Reshaping a nanobody against a DUF2384 protein

The surface our nanobody covers is a patch of helices and loops on a DUF2384 domain-containing protein from Oxalobacteraceae. Every structure we see, and every gain, loss or tie, is computed rather than measured.

The target: MGAADKSVAERRRTARQGGDGECASFVRLFQAGPQYRIELIREGVAAREVAELSALLAVSKESLMDALGIPRATLNRKVRENRPLPPDESERVLGVKALIGQVQTMVEQSGNAEGFDTLAWLSRWLNTSVPALGGKTPASYLDTVEGQKYIANLLDMTQSGAYA

The starting nanobody: QVQLQESGGGLVQAGGSLRLSCAASGITVSDSVLAWYRQTPGKQRERIAIIISEDRIAYVDSVKGRFTISRDDAKNTMYLQMNSLIPEDTAVYYCNLIDTASFPFEAFWGRGTQVTVSS

Predicted complex (target, then binder):
């Protein structure tokens, strides 16, 4: 592991090795049935996972928290107390992880996954103005489960070519 | 129809500099995630530099401070400026481009350019 950038180096290790292993857990989450996701929501996502996810997506923790509608003071206290997020916040964090899994699955189905960095692609796409969204960004929809479902459906329609 | 053409590789003495170019056609550099990879014999390709967006650029530790990834949108070209080269930088360098507007989801590669750093 590197020096001051050890967590970055660990994240970058996946990229150096082609990235396949790091997205496997997100793919499993995305492909799992709803019972598995419900169990994870009820168990609660560890508050520290928000910072870990922001690092994977190469955005600030604050930007991800704003996108998910998670108050900064609430998160800092829960990390300090080693507590999970409440179910609603946990569901929204898991939803973003599922979007990563969705994109990785789509790339693997395309048959051209070599050199495709799902985390980098999604990070960029989430902050891109999209005409299908009236020029809004997909990130602006992440603060509700309904918004996340809308974004997930947009990704499906995009791959299928059934872009209406 | 997407084509990536690398240039600027070659032989250089340790301590020297090279600038690699990757000219793109059929795809727009400004709409894409851009990266440079390198590969030494017997090892897997390693991503060494990436532009996710204008303000989100990252490097692996071994090249940080010596290499600079950049792009010129008017020329539809990306670059890798390589300074203070050492023999360990000897590798085939590949440009990689991922369009955020393409369907289906695909990554594109250049053919590679050899960089050899002599001691």
């Amino acid at each position: 592991m590197g020096a001051a950038d050890k967590s970055v180096a660990e994240r970058r290790r996946t990229a150096r090795q082609g990235g396949d292993g790091e997205c496997a857990s997100f793919v499993r989450l995305f492909q799992a049935g709803p019972q598995y996701r419900i169990e994870l929501i009820r168990e609660g996502v560890a508050a520290r996972e928000v910072a870990e996810l922001s690092a994977l997506l190469a955005v600030s923790k604050e930007s991800l928290m704003d996108a998910l509608g998670i108050p900064r003071a609430t998160l800092n206290r829960k990390v300090r107390e080693n507590r999970p997020l409440p179910p609603d916040e946990s569901e929204r964090v898991l939803g973003v992880k599922a979007l990563i899994g969705q994109v990785q699955t789509m790339v693997e189905q395309s048959g051209n996954a070599e050199g495709f960095d799902t985390l980098a692609w999604l990070s960029r796409w989430l902050n891109t103005s999209v005409p299908a969204l009236g020029g809004k960004t997909p990130a602006s929809y992440l603060d509700t489960v309904e918004g996340q479902k809308y974004i997930a459906n947009l990704l499906d329609m995009t791959q299928s070519g059934a872009y209406a | 129809q997407v084509q990536l053409q690398e240039s600027g590789g070659g032989l250089v003495q340790a301590g020297g500099s090279l600038r690699l170019s990757c000219a793109a056609s059929g795809i727009t550099v400004s709409d894409s995630v851009l990266a440079w990879y390198r590969q030494t014999p017997g090892k897997q390709r390693e991503r060494i530099a990436i532009i996710i967006s204008e303000d989100r650029i990252a490097y692996v530790d071994s090249v940080k401070g010596r290499f600079t990834i950049s792009r010129d949108d008017a020329k539809n070209t990306m670059y890798l400026q390589m300074n203070s080269l050492i023999p360990e930088d000897t590798a085939v360098y590949y440009c990689n481009l991922i369009d955020t507007a393409s369907f289906p989801f695909e990554a594109f590669w250049g053919r590679g350019t050899q960089v050899t750093v002599s001691s």

Numbering runs sequentially along each chain, not by an antibody scheme. Replacements are always in the binder, and the residues they contact belong to the target. We compare each mutant with the baseline, the best design so far.

1. We begin with V33I+R56Q+T100A. In CDR1, Val33 packs against Ala120 and Arg124; in CDR2, Arg56 hydrogen-bonds to Ser123; in CDR3, Thr100 rests on Trp121 and Arg124. Predicted binding shows a gain, and this mutant becomes the baseline. The longer Ile33 reaches Trp121, Gln56 keeps Ser123 and adds a hydrogen bond to the target's Ala58 backbone, and Ala100 retains only Arg124. Fuller packing and less positive charge near Arg124 may help, though we cannot divide the credit.

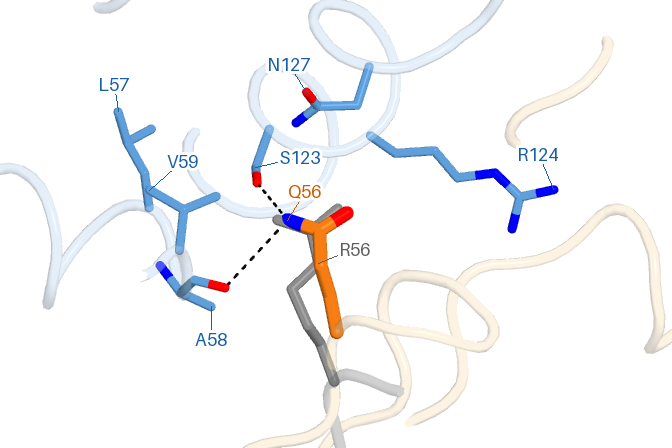
R56Q beside target Ala58, Ser123 and Arg124, with the old side chain gray, the new one orange and target residues blue. These views use one predicted model apiece and draw its polar contacts as dashes; the discussion ignores those that don't recur across predictions.

2. Next is I52Y+N96T. Ile52 in CDR2 lies against Ala120, Ser123 and Arg124, while Asn96 in CDR3 grazes Gly115. This mutant is predicted to bind far more loosely, and we discard it. No reliable binding position emerges. Tyrosine may be too bulky for isoleucine's place, but Thr96 could share the blame.

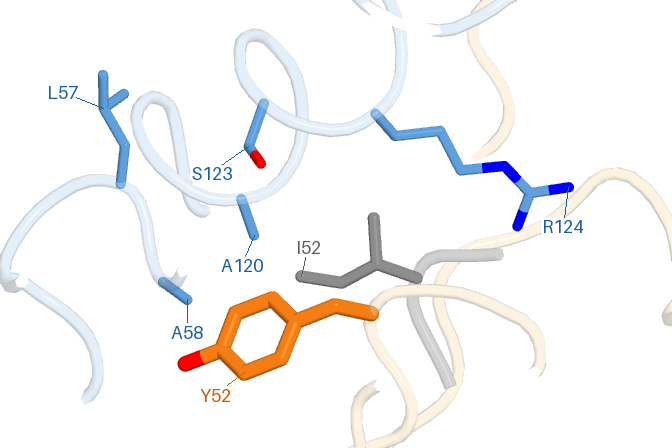
I52Y with target Ala120, Ser123 and Arg124.

3. I50F replaces a CDR2 residue that only brushes Asp117 and Ala120. The modelled grip is worse, so Ile50 stays. Phe50 does pack against the target's Ala58 and Ala120, so the contacts don't explain the loss.

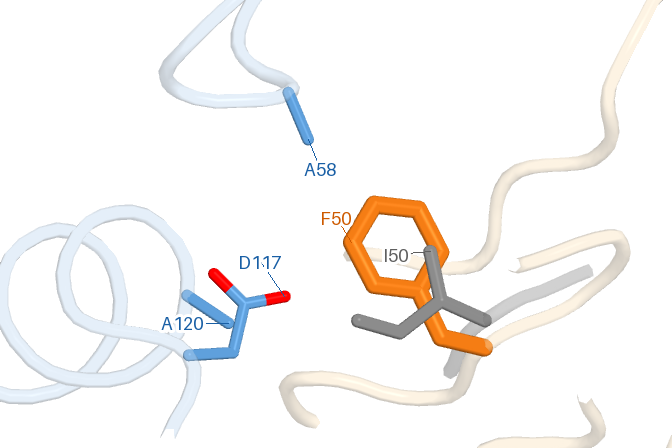
I50F with target Ala58, Asp117 and Ala120.

4. In A100T+A107G, the binder's Ala100 starts on Arg124, and its Ala107 on Gly115 and Phe116. Computed binding strength holds about level, and the baseline stands. Thr100 still meets Arg124, while Gly107, lacking a methyl group, nearly lets go. That small contact seems dispensable, unless the replacements offset each other.

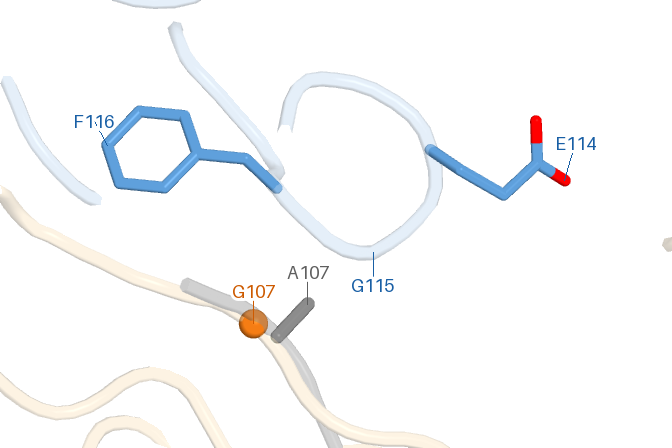
A107G with target Gly115 and Phe116.

5. Now take I50L+Q56T+N96M. Ile50 and Asn96 make only glancing contacts, whereas Gln56 hydrogen-bonds to the target's Ala58 and Ser123. Predicted binding goes down, and we keep none of these. The binder shifts: Leu50 packs against Ala120 and Met96 skims Asp117, but Thr56 makes neither hydrogen bond. Threonine is plausibly too short to bridge those partners.

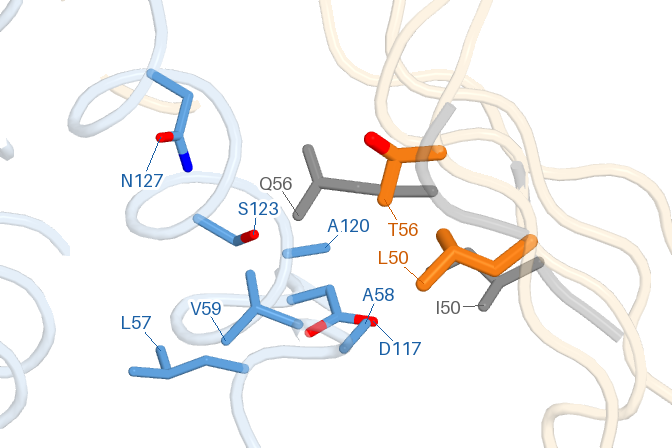
Q56T and I50L with target Ala58, Asp117, Ala120 and Ser123.

6. D31N+I52V+E106D involves Asp31, just touching Arg124; Ile52, on Ala120, Ser123 and Arg124; and Glu106, at the fringe of Asn112 and Phe116. The prediction is a loss relative to the baseline, which we retain. Asp106 gains a hydrogen bond to Asn112, but the shorter Val52 loses Ala120, and Asn31 removes a negative charge near Arg124. Either subtraction could outweigh the gain.

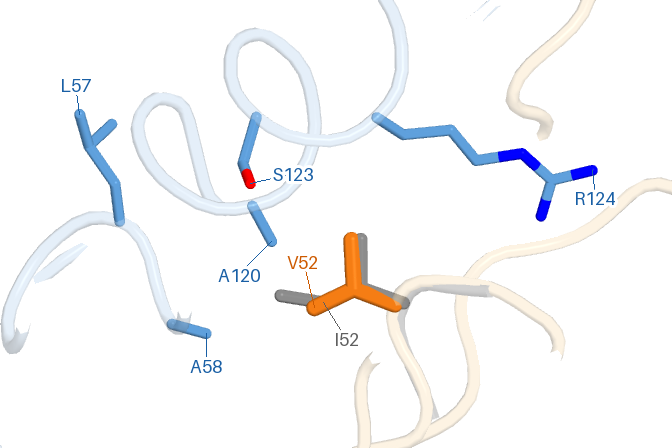
I52V with target Ala120, Ser123 and Arg124.

7. A100D puts an acid where alanine leans on Arg124. This mutant is expected to bind much like the baseline, so alanine remains. Asp100 trades that packing for a hydrogen bond to Trp121, with no salt bridge to the arginine. The position appears to tolerate several small side chains.

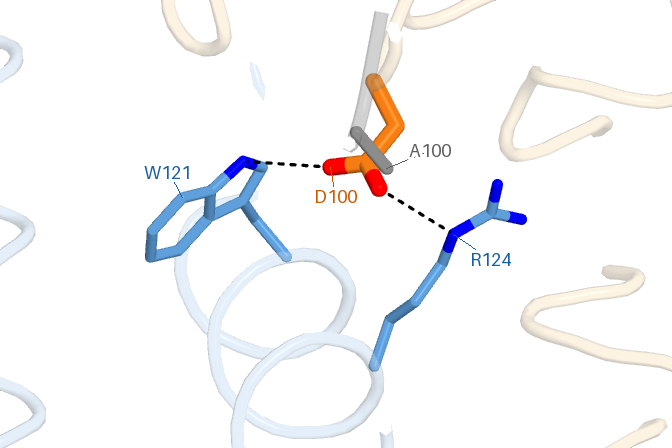
A100D with target Trp121 and Arg124.

8. In S32N+I52V+N96A, Ser32 starts with a backbone hydrogen bond to Arg124, Ile52 with its packing there and on Ala120 and Ser123, and Asn96 with its light touch on Gly115. Modelled binding strength shrinks sharply, and we set the mutant aside. The binder moves; Asn32 keeps the backbone bond, Val52 again loses Ala120, and Ala96 has no lasting partner. Trimming positions 52 and 96 may unsettle the fit, although neither is tested alone.

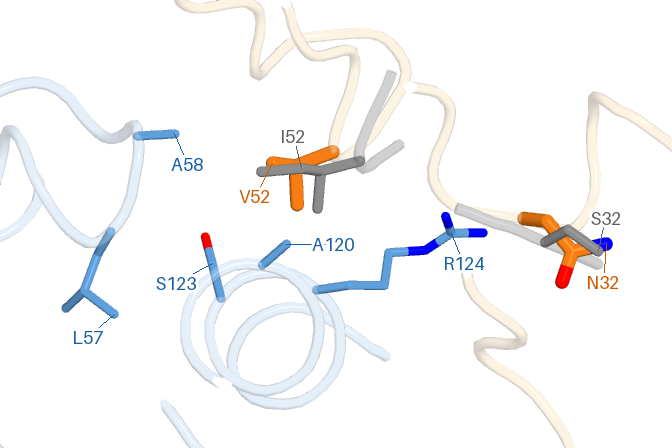
I52V and S32N with target Ala120, Ser123 and Arg124.

9. I33F replaces the isoleucine nestled against Ala120, Trp121 and Arg124. The predicted grip is far worse, so Ile33 stays. The mutant cannot be placed on the target with confidence. A site that accepts valine and isoleucine probably lacks room for a rigid ring.

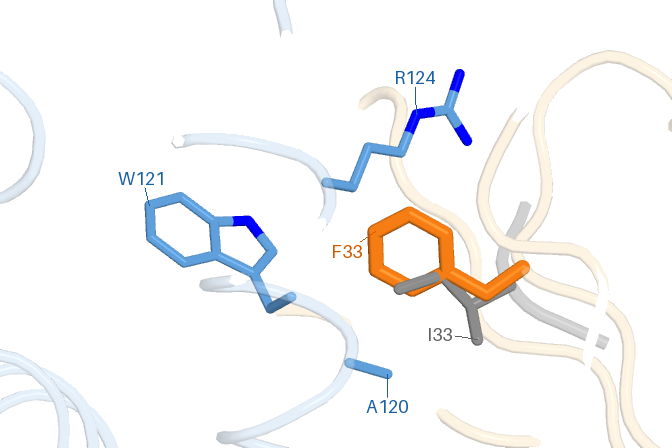
I33F with target Ala120, Trp121 and Arg124.

10. We turn to A58T+F103E. The binder's Ala58, in CDR2, grazes the target's own Ala58, while Phe103 in CDR3 packs against Ala162. Computed binding drops steeply, and the baseline is unchanged. We get no trustworthy complex. Putting a charge in place of a hydrophobic contact is a likely cost, though Thr58 may contribute.

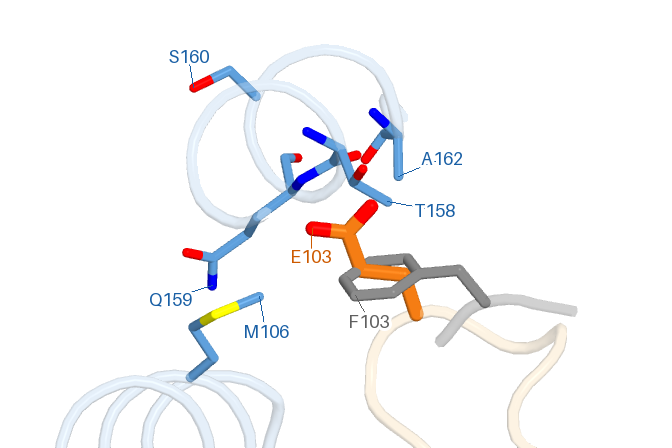
F103E, laid onto the baseline's pose, with target Thr158, Gln159 and Ala162.

11. S32N+D99N revisits Ser32, with its backbone bond to Arg124, and changes Asp99, which brushes Trp121. Here the prediction is a gain, and we carry both forward. Asn32 keeps its bond and Asn99 lightly touches Phe116 and Trp121. Nearby, the binder's Asp31 takes over from Ser30 in a backbone bond to Arg124, and its Ala101 gains one to Trp121. The benefit may lie in how the loops settle. Since S32N also appears in mutant 8, that loss evidently does not rule it out.

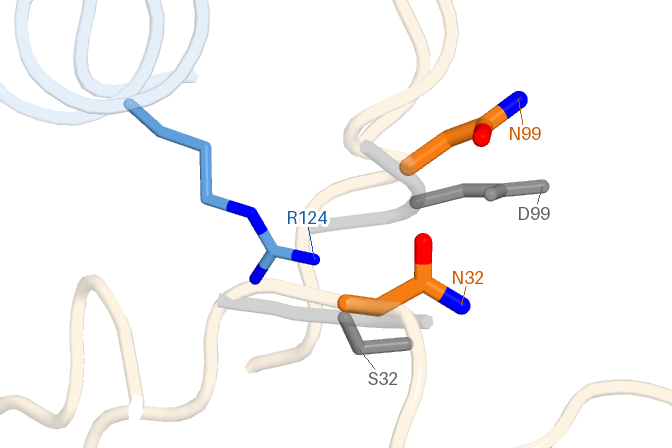
S32N and D99N with target Arg124.

12. In N32T+N96I+F103D, Asn32 starts backbone-bonded to Arg124, Asn96 skims Gly115, and Phe103 now rests on Gln159. Predicted binding is far looser, and we keep the baseline. No dependable arrangement is found. An acid at 103 again accompanies a large loss, suggesting a need for hydrophobic character, but two other replacements cloud the inference.

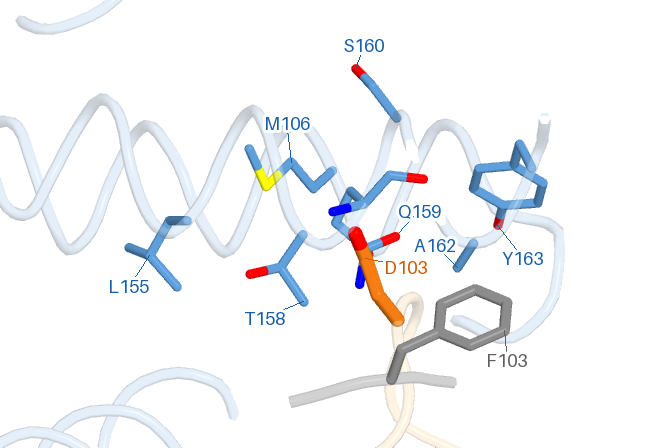
F103D, laid onto the baseline's pose, with target Thr158, Gln159 and Ala162.

13. F105V changes the CDR3 ring lying among the target's Val103, Met106, Val107, Phe116, Trp121 and Gln159. The modelled grip is much worse, so Phe105 stays. Valine still reaches Val107, Phe116 and Trp121 but loses the rest. It probably underfills this largely hydrophobic pocket, even with the binder's Phe103 moving onto Trp121 and Thr158.

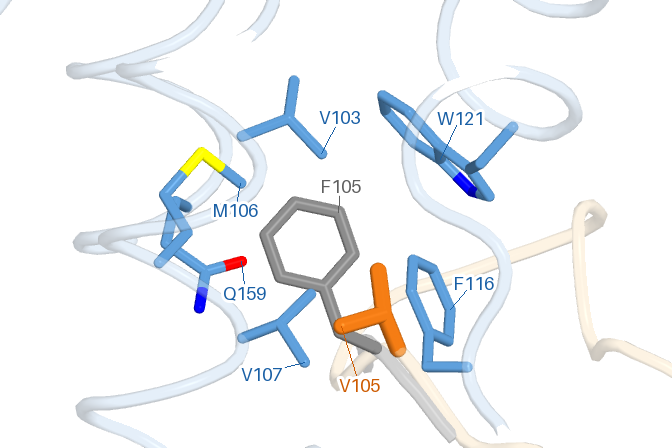
F105V with target Val103, Met106, Val107, Phe116, Trp121 and Gln159.

14. P104K replaces a CDR3 proline with no persistent target contact. Predicted binding strength grows, giving us a new baseline. Lys104 makes a backbone hydrogen bond to Asn112, and the binder's Phe103 settles onto Trp121 and Thr158, while its Ile33 and Ala101 lose Trp121. With no salt bridge appearing, relief of proline's backbone constraint seems a likelier reason than lysine's charge.

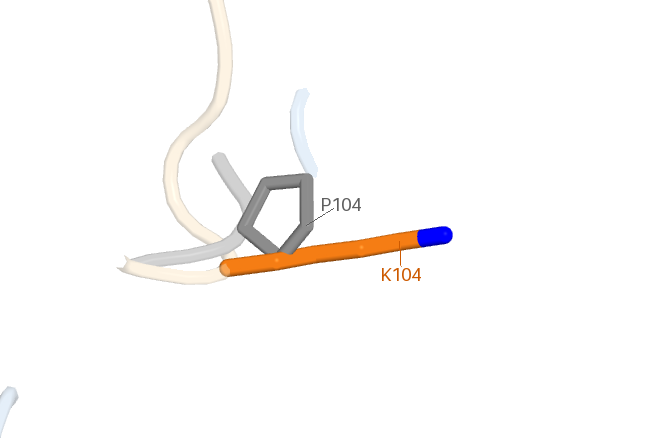
P104K, with no target residue close enough to be drawn.

15. Consider N96I+I98H+F103N, all in CDR3. Asn96 grazes Gly115, Ile98 packs against Phe116 and Asp117, and Phe103 against Trp121, Trp125 and Thr158. Computed binding goes down, and the baseline stands. His98 keeps its packing and adds a hydrogen bond to the Asp117 backbone, but Ile96 has no stable contact and Asn103 merely brushes Gln159. Losing the ring's packing against two tryptophans plausibly outweighs the new bond.

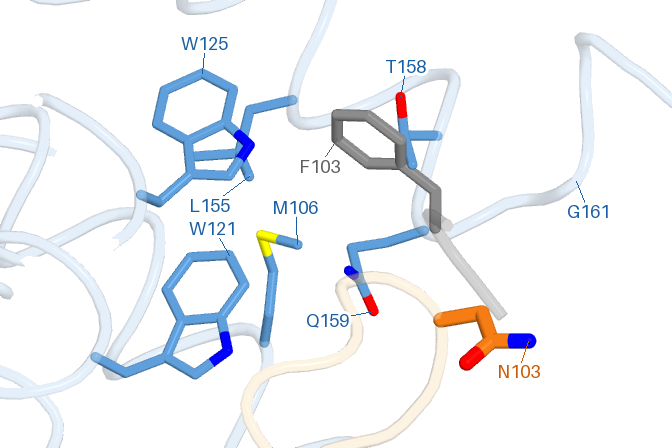
F103N with target Trp121, Trp125, Thr158 and Gln159.

The best design overall is mutant 14, carrying S32N+V33I+R56Q+D99N+T100A+P104K. It is predicted to bind far better than the start, with a confidently modelled interface.

Its sequence: QVQLQESGGGLVQAGGSLRLSCAASGITVSDNILAWYRQTPGKQRERIAIIISEDQIAYVDSVKGRFTISRDDAKNTMYLQMNSLIPEDTAVYYCNLINAASFKFEAFWGRGTQVTVSS

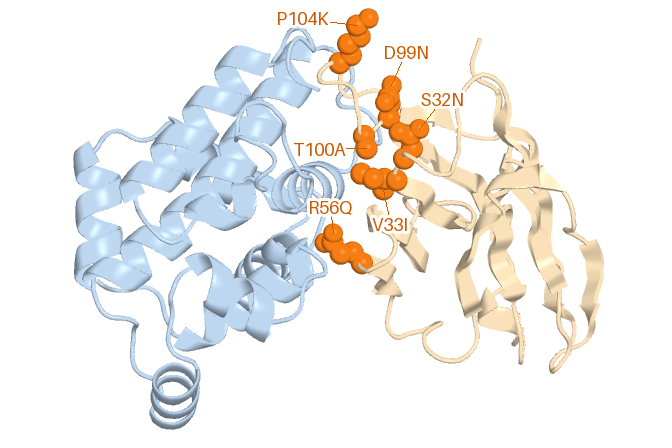
The final complex, with the target pale blue, the binder pale orange and side chains that differ from the start as orange spheres.

So what does this target want? The predictions favor aromatic rings in CDR3: Phe105 against the target's Met106, Val107, Phe116 and Trp121, and probably Phe103 against Trp121, Trp125 and Thr158, with lysine rather than proline between them. They favor aliphatic side chains, Ile33 and Ile52, against Ala120 and Arg124, and a long polar Gln56 reaching the target's Ala58 and Ser123. The binder's Ile98 on Phe116, its framework Arg47 salt bridge to Asp117 and its backbone bonds to Arg124 support this core, while position 100 accepts various small residues.

The predictions argue against phenylalanine at binder positions 33 and 50, and against shrinking Phe105. Less certainly, because those replacements come in combination, they discourage polar or acidic residues at 103, valine or tyrosine at 52, and replacing Asn96.